# A helical minibinder against YdaF

The target was the putative ribosomal N-acetyltransferase YdaF: MEPIELRTDRLVLRAITAADEAALVEACNDPEITHYLPLPVPYSLEDARNFIVRSAQEWADNSRYGFGFFLRDTGELVGTCSLKSITPGVVEVGYWSASQYRRKGLTTEAIRRLCQWGFDELAAHRIEWWAVVGNDGSRAVAEAVGFEMEGLLHQRAYRREEPADWWVGGLLSRPE

The starting minibinder had this sequence: HRTEEEVKALIAKMVKQMLAMYRKFFLNGEKAEMLEERGYTLENFFNLLRWWAKRKGLTKEEQERAVKLLKEKIAQ

Predicted structure:
């Protein structure tokens, strides 16, 4: 699939390009992001370039549909999000936002739009959310979007190199 | 109310996406083995298209048209 663009009241969701590398490097060196996500530390310009190349390949083979979400009025990068193909009809959502853009409903707005696209265009009947226990910011977004908290898996994940507990949630496609 | 032209276009779009998933999951040996281990069948995959077509408001006949087209494309 070719990358697509999605829009909300405040956001544009689009593929990250080479023009976004510096903003991506700055955001991905945030300790609050790297604490919960398995990103290189420190996050380099080469890491950003590799992410962009991998994201384009993932779009082409339909394994993951990755977006940056940007403020419509300034063009500033707020964060990234994706849907990952798990099995036919089941995708997994992933997201993070830069700390200065949090608590403004921007991530919730992006993820709500992304999930609707997954239900409409990817034949998704279920979207999964997984987060390391303690990532309360990620959980708050998932709950605001309407994910149901379905369980806690003990020691099934890793935070950095240490075993960690995992939350799992689900969002179902609602027929009219 | 959809025209026949609109129905054909929607079916073609949906089948295109289903073919992308078919190549991803059934023509990749590692992914195909994973689906088999989970008990996910090719009939489950056709039922996914029927469910999706129904969600888009397609009739039962139009759902079966979509599945028939998908089967024909897979056989190529």
């Amino acid at each position: 699939m070719e990358p697509i663009e999605l829009r909300t009241d405040r956001l544009v969701l689009r593929a990250i390009t080479a023009a976004d590398e510096a903003a991506l490097v700055e955001a991905c060196n945030d300790p609050e992001i790297t604490h919960y996500l398995p990103l290189p530390v420190p996050y380099s310009l080469e890491d950003a370039r590799n992410f962009i190349v991998r994201s384009a390949q993932e779009w082409a083979d339909n394994s993951r549909y990755g977006f940056g979400f940007f403020l419509r009025d300034t063009g500033e990068l707020v964060g990234t999000c994706s849907l990952k193909s798990i099995t036919p009809g089941v995708v997994e959502v992933g997201y993070w936002s830069a700390s200065q853009y949090r608590r403004k409903g921007l991530t919730t707005e992006a993820i709500r739009r992304l999930c609707q696209w997954g239900f409409d265009e990817l034949a998704a009947h279920r979207i999964e959310w997984w987060a390391v226990v303690g990532n309360d910011g990620s959980r708050a977004v998932a709950e605001a979007v309407g994910f149901e908290m379905e369980g806690l898996l003990h020691q099934r994940a890793y935070r950095r190199e240490e075993p960690a507990d995992w939350w799992v949630g689900g969002l179902l496609s609602r027929p009219e | 109310h959809r025209t026949e032209e609109e129905v054909k276009a929607l079916i073609a779009k949906m089948v295109k996406q289903m073919l992308a998933m078919y190549r991803k999951f059934f023509l990749n040996g590692e992914k195909a083995e994973m689906l088999e281990e989970r008990g996910y069948t090719l009939e489950n995959f056709f039922n996914l298209l029927r469910w999706w077509a129904k969600r888009k408001g397609l009739t039962k006949e139009e759902q079966e048209r979509a599945v028939k087209l998908l089967k024909e494309k897979i056989a190529q």

The site had two main parts. On the target, a strand and loop from Ser85 to Gly89 met a largely hydrophobic group of binder side chains: Met21, Phe25, Met34, Leu35, Tyr40, Phe45 and Leu48. Nearby, a target helix end and loop from Phe119 to His125, including the acidic Asp120 and Glu121, faced the binder's Lys13, Trp51, Trp52, Arg55 and Lys56. At one edge, binder Lys24 lay against target Asn62, Ser63 and Ser85.

All structures and binding outcomes here were computed, and none was measured. Each mutant was made from, and compared with, the best design so far, called the incumbent.

## The Pro88 loop and the acidic helix end

In the model, F25W/Y40V left the binder worse at binding its target. Binder Trp25 covered the same target stretch as phenylalanine, Ser85 to Pro88, but Val40 lost the tyrosine's contact with Pro88, and binder Met34 left target Thr87. Thinner packing around this loop may have been the cost.

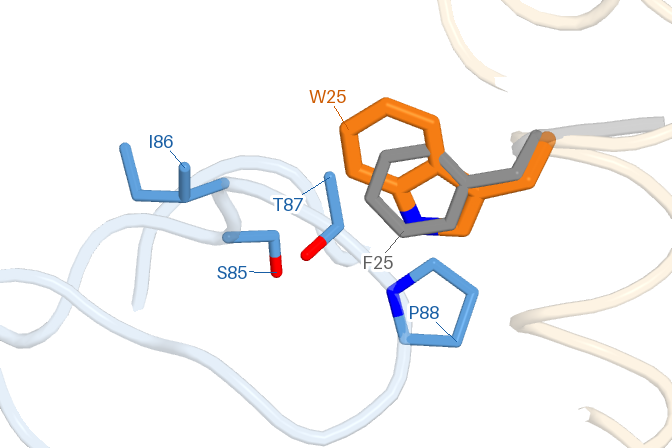
F25W beside target Ser85 to Pro88, with the old side chain gray, the new one orange and target residues blue. Only one of the repeated predictions is pictured each time, with dashes for its possible hydrogen bonds; the text follows the consensus of the predictions, so the two can differ.

A20V/L48V/R55Y/K56P made predicted binding much weaker. Binder Val20 reached target Asn62, and Val48 still met Pro88 and Gly89. Tyr55 hydrogen-bonded to target Gln116 but gave up arginine's salt bridge to Asp120, while Pro56 lost lysine's bridge to Glu121. Removing positive charge beside these acids probably hurt, as could placing proline in a helix.

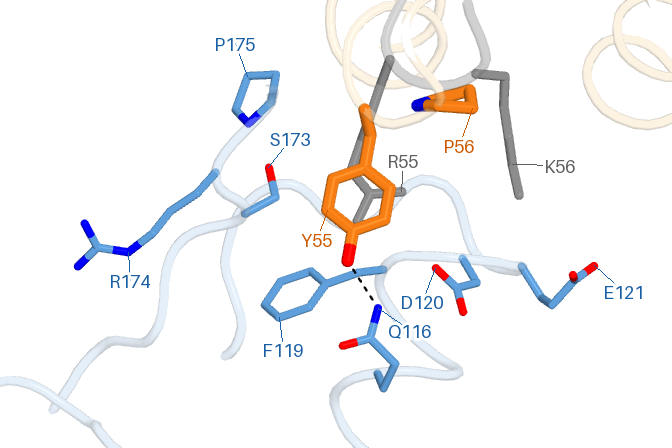
R55Y and K56P with target Gln116, Phe119, Asp120, Glu121, Ser173 and Arg174.

## Helix 1 and its neighbours

The binder was next altered by V7I/Q17I/K24Y, and its modelled grip tightened. Binder Tyr24 kept lysine's contacts with target Ser63 and Ser85 but left Asn62. Ile17 only grazed the target, as glutamine had, and Ile7 made no lasting contact. A broad ring may suit the small serines, though the contacts did not clearly explain the gain. This mutant became the incumbent.

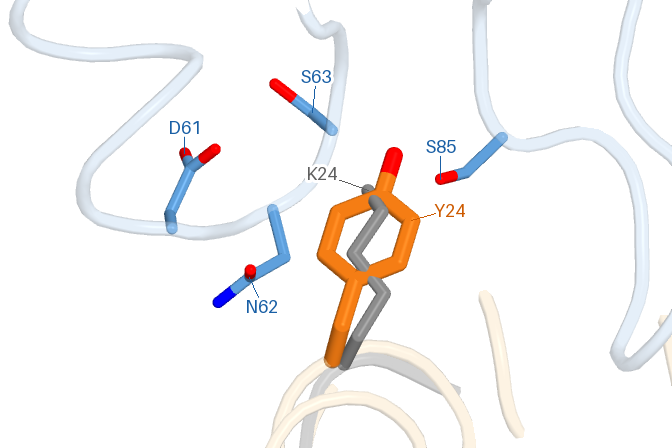
K24Y with target Asp61, Asn62, Ser63 and Ser85.

Introducing M21Q/N47D gave tighter predicted binding. Binder Met21 had by then only brushed the target, whereas Gln21 hydrogen-bonded to the backbone of target Leu122. An amide can satisfy a backbone polar group as methionine cannot, which plausibly helped. Position 47 stayed clear of the target, and both edits were carried forward.

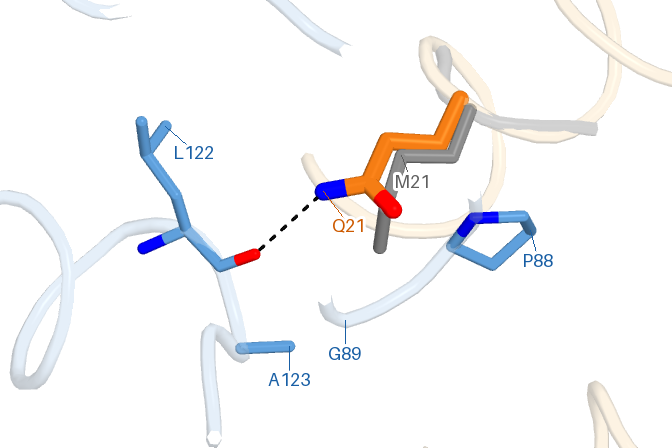
M21Q with target Pro88, Gly89, Leu122 and Ala123.

The A20G/Y24T/L48M mutant looked like a large step backward in the model. Binder Thr24 traded the ring's packing on target Ser63 and Ser85 for a hydrogen bond to the Asp61 backbone, and Met48 lost leucine's contact with target Ala123. Gly20 added no contact and may have destabilized its helix.

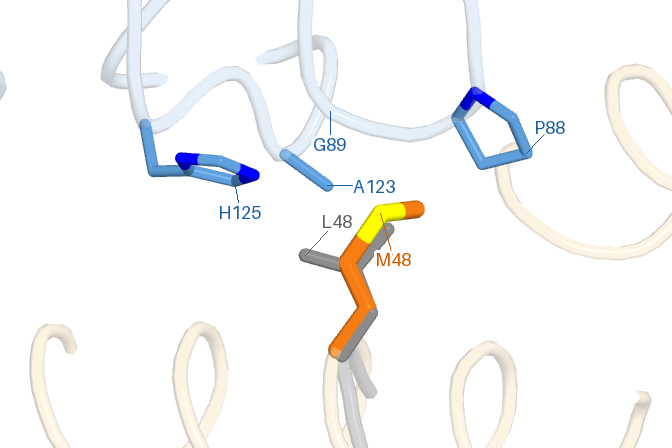
L48M with target Pro88, Gly89, Ala123 and His125.

## The aromatic residues and helix 3

What A20V/F25L/F45K/R55Y did was sharply reduce predicted binding. The mutant could not be placed reliably, so its contacts were unknown. It had removed the binder's Phe25 and Phe45 rings from target Pro88, along with the arginine that hydrogen-bonded to target Ser173. Any of these losses could have mattered.

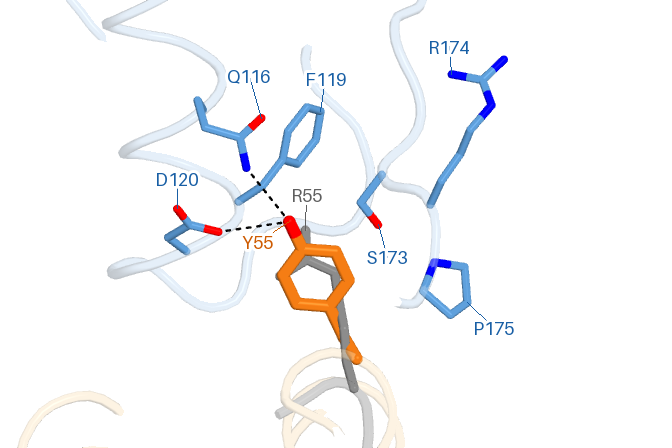
R55Y with target Gln116, Phe119, Asp120, Ser173, Arg174 and Pro175.

I17K/F25T/W51Y/W52F appeared to leave the binder far worse at binding in the model. Again no trustworthy arrangement emerged. Threonine offers much less surface than binder Phe25, and phenylalanine lacks the ring NH with which binder Trp52 could bond to the target's Asp120 backbone. The blame could not be apportioned.

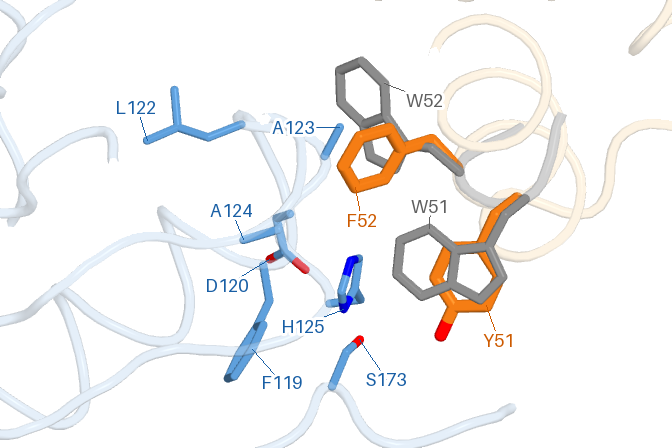
W52F and W51Y, laid onto the earlier design's pose, with target Phe119, Asp120, Leu122 to His125 and Ser173.

I17M/G29P/N44M/W51R made predicted binding stronger. Binder Met17 rested on target Leu122, as isoleucine had in the incumbent, while Pro29 and Met44 stayed off the target. Arg51 surrendered tryptophan's packing on target Ala124, His125 and Ser173, and binder Arg55 exchanged its hydrogen bond to Ser173 for one to the Ala124 backbone. The contacts offered no clear reason for the gain, but Trp51 was evidently dispensable here. This mutant became the incumbent.

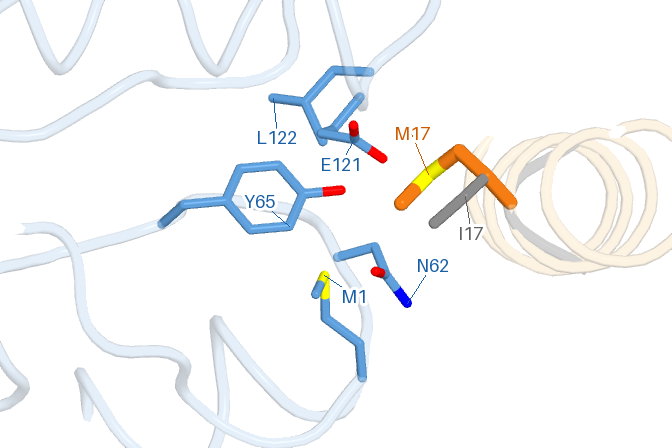
I17M with target Met1, Asn62, Tyr65, Glu121 and Leu122.

With H1S/K54R, the binder's computed grip stayed about as it was. Binder position 1 made no lasting contact either way, and Arg54 lost only lysine's faint touch on target Glu176. Both positions seemed peripheral, and the incumbent was retained.

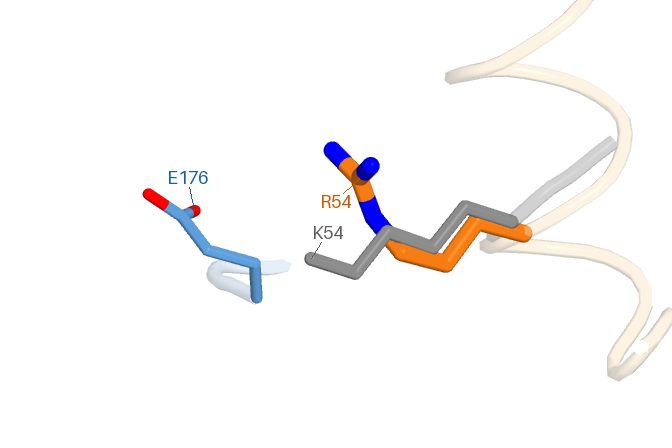
K54R with target Glu176.

## The packing around Pro88

Introducing F25Y/L48F/K54R/K56R gave much looser predicted binding. Binder Tyr25 hydrogen-bonded to the target backbone at Ile86 and Thr87 but left Ser85, and binder Leu35 lost Thr87. Phe48 kept leucine's partners, Arg54 stayed clear, and Arg56 added a salt bridge to target Glu121. The new polar contacts did not rescue the mutant, perhaps because larger side chains disturbed a close fit.

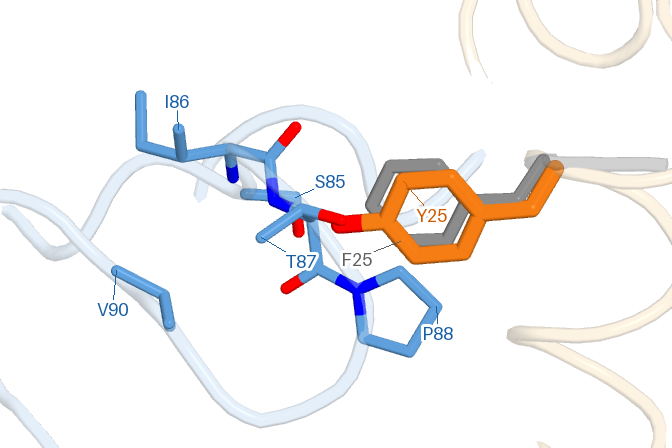
F25Y with target Ser85 to Pro88 and Val90.

R38E/Y40F/L48M looked like a step backward in the predictions. Binder Phe40 and Met48 kept their predecessors' contacts, and Glu38, like arginine, only skimmed target Thr87. Binder Met34 and Leu35 both came away from Thr87, however, suggesting that helix 2 sat less snugly.

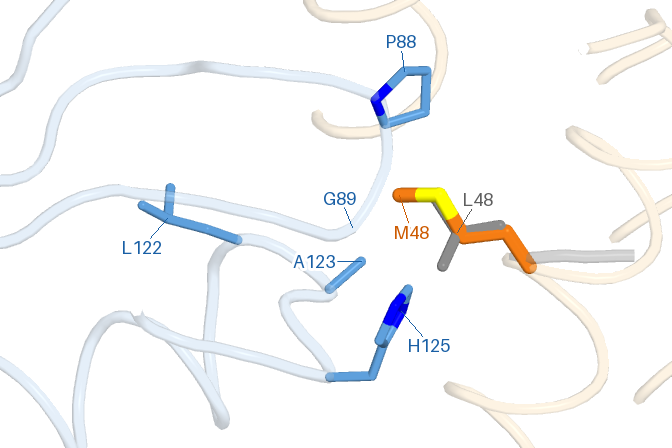
L48M with target Pro88, Gly89, Leu122, Ala123 and His125.

The effect of Y40A/F45L was to reduce predicted binding. Both binder rings had lain against target Pro88, but Ala40 fell short of it and Leu45 scarcely reached it. Aromatic faces stack well on a proline ring, so losing them was a likely cause.

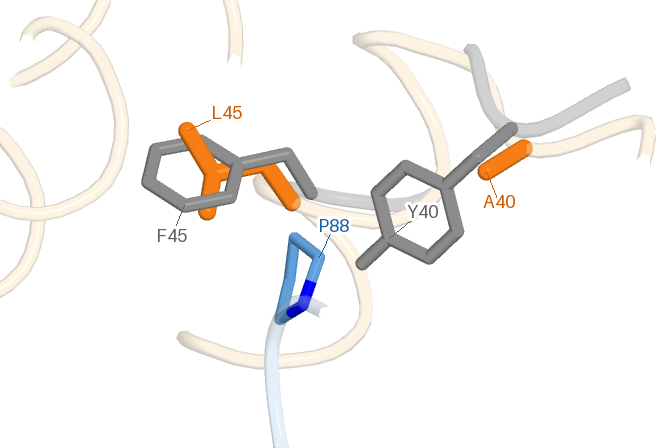
F45L and Y40A with target Pro88.

In the model, K13L/A20I/F45E/K54L left the binder much worse at binding. Binder Ile20 gained packing on target Asn62, but Leu13 lost lysine's salt bridge to target Glu121, and Glu45 hardly met Pro88. Leu54 made no lasting contact. Losing an ion pair and replacing a ring with a carboxylate probably outweighed the added packing.

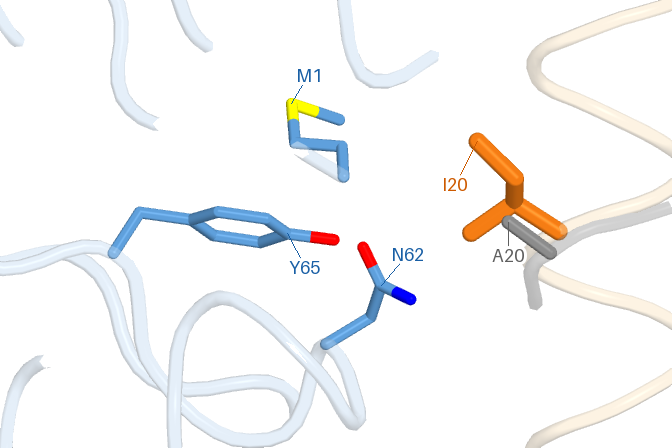
A20I with target Met1, Asn62 and Tyr65.

## The approach to Leu122

M18R/Q21L/F25M/F45A made predicted binding far weaker. Binder Leu21 could not reproduce glutamine's hydrogen bond to the target's Leu122 backbone, and Ala45 lost Pro88. Met25 retained the ring's partners, while Arg18 only brushed the target. New contacts elsewhere, including binder Lys31 with the target's Ile86 backbone, apparently did not compensate.

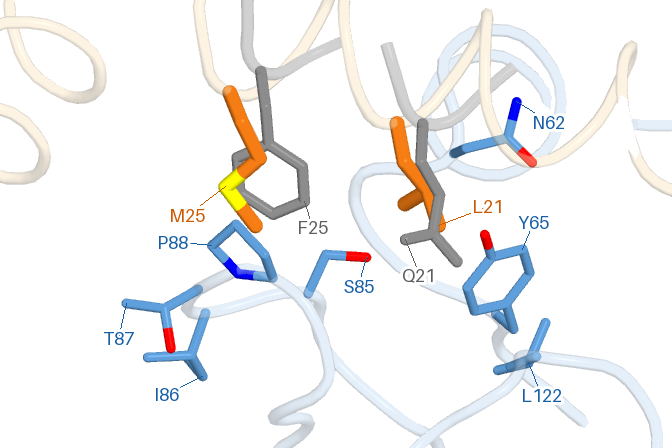
F25M and Q21L with target Asn62, Tyr65, Ser85 to Pro88 and Leu122.

Altered by M17R/Q21M/Y24Q/R51W, the binder had a much looser modelled grip. Binder Trp51 recovered its old packing, and Arg55 its salt bridge to target Asp120. Yet Arg17 no longer lay firmly on target Leu122, Met21 traded the backbone bond there for contact with Pro88, and Gln24 left the target serines for Asn62. Helix 1's contacts seemed to matter more than those regained.

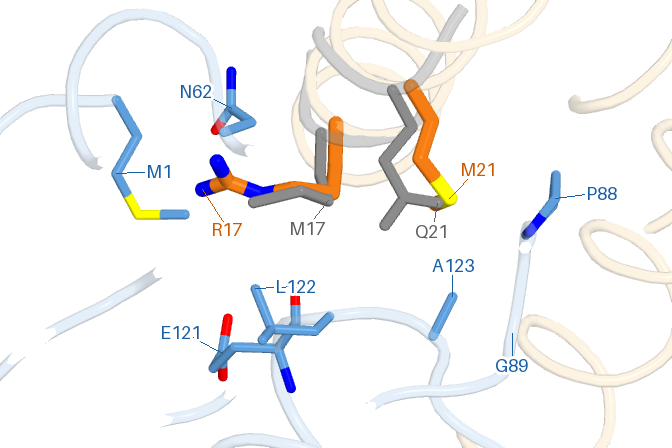
M17R and Q21M with target Met1, Asn62, Pro88, Gly89 and Glu121 to Ala123.

## Polar contacts across the site

Introducing K13R/R38A/Y40F/R55H gave looser predicted binding. Binder Arg13 preserved the bridge to target Glu121 and Phe40 stayed on Pro88, though Ala38 and Met34 lost touch with Thr87. His55 lost arginine's hydrogen bonds to the target backbone at Phe119 and Ala124, probably for lack of reach.

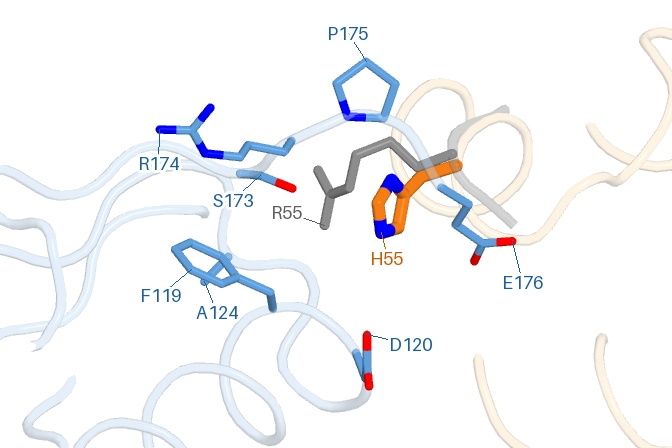
R55H with target Phe119, Asp120, Ala124 and Ser173 to Glu176.

The Y24R/M34R/F45Y/K54R mutant looked like a setback in the model. Binder Tyr45 stayed on target Pro88 and Arg54 stayed clear, but Arg24 lost Ser85, and both Arg34 and Leu35 left Thr87. Binder Gln21 switched from the Leu122 backbone to target Asn62, Tyr65 and Ser85. Those hydrogen bonds apparently could not replace the lost packing.

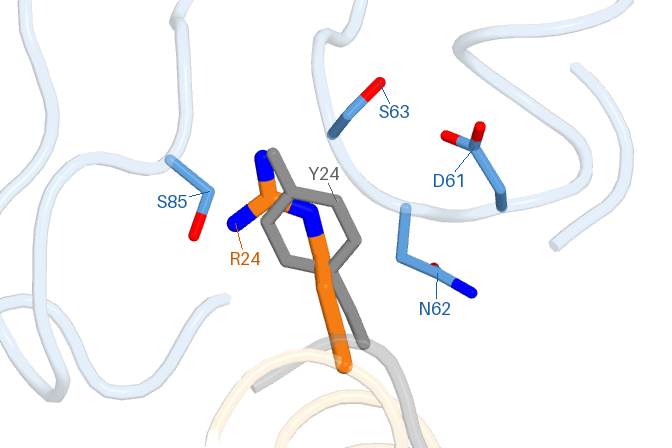
Y24R with target Asp61, Asn62, Ser63 and Ser85.

What M17S/L48N did was greatly reduce predicted binding. Binder Ser17 exchanged packing on target Leu122 for a hydrogen bond to the Glu121 backbone. Asn48 exchanged packing on target Pro88, Gly89 and Ala123 for bonds to His125 and the Ala123 backbone, and binder Arg55 lost its bond to Phe119. Polar groups must shed water to form such bonds, and here they probably repaid less than the hydrophobic contacts they displaced.

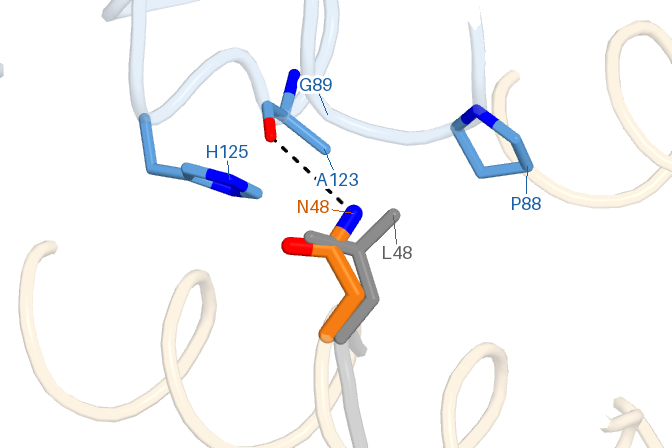
L48N with target Pro88, Gly89, Ala123 and His125.

## The interface as a whole

The best design carried V7I/Q17M/M21Q/K24Y/G29P/N44M/N47D/W51R relative to the start. It was predicted to bind far better, with a confidently modelled interface.

Its sequence was: HRTEEEIKALIAKMVKMMLAQYRYFFLNPEKAEMLEERGYTLEMFFDLLRRWAKRKGLTKEEQERAVKLLKEKIAQ

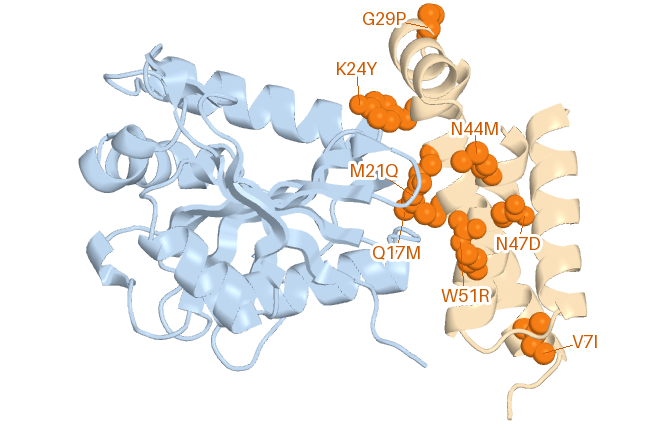
The final complex, with the target pale blue, the binder pale orange and side chains that differ from the start as orange spheres.

Because edits came in groups, each positional preference remained an inference. The predictions favored a close hydrophobic wrap around the target's Thr87 and Pro88, built from binder Phe25, Met34, Leu35, Tyr40, Phe45 and Leu48. Every mutant that changed position 25 or 48 fared worse, even with similar side chains. On helix 1, the predictions favored a nonpolar residue at 17 against target Leu122, glutamine at 21 for that residue's backbone, and tyrosine at 24 over target Ser63 and Ser85.

At the target's acidic helix end, they favored a positive charge at binder position 13 for Glu121, with Trp52, Arg55 and Lys56 hydrogen-bonding to the backbone. Binder positions 1, 51 and 54 appeared more forgiving. The changes to avoid, by these predictions, were shrinking or charging the side chains around Pro88, replacing Arg55 with a ring, and giving up hydrophobic packing at 17 or 48 for new hydrogen bonds.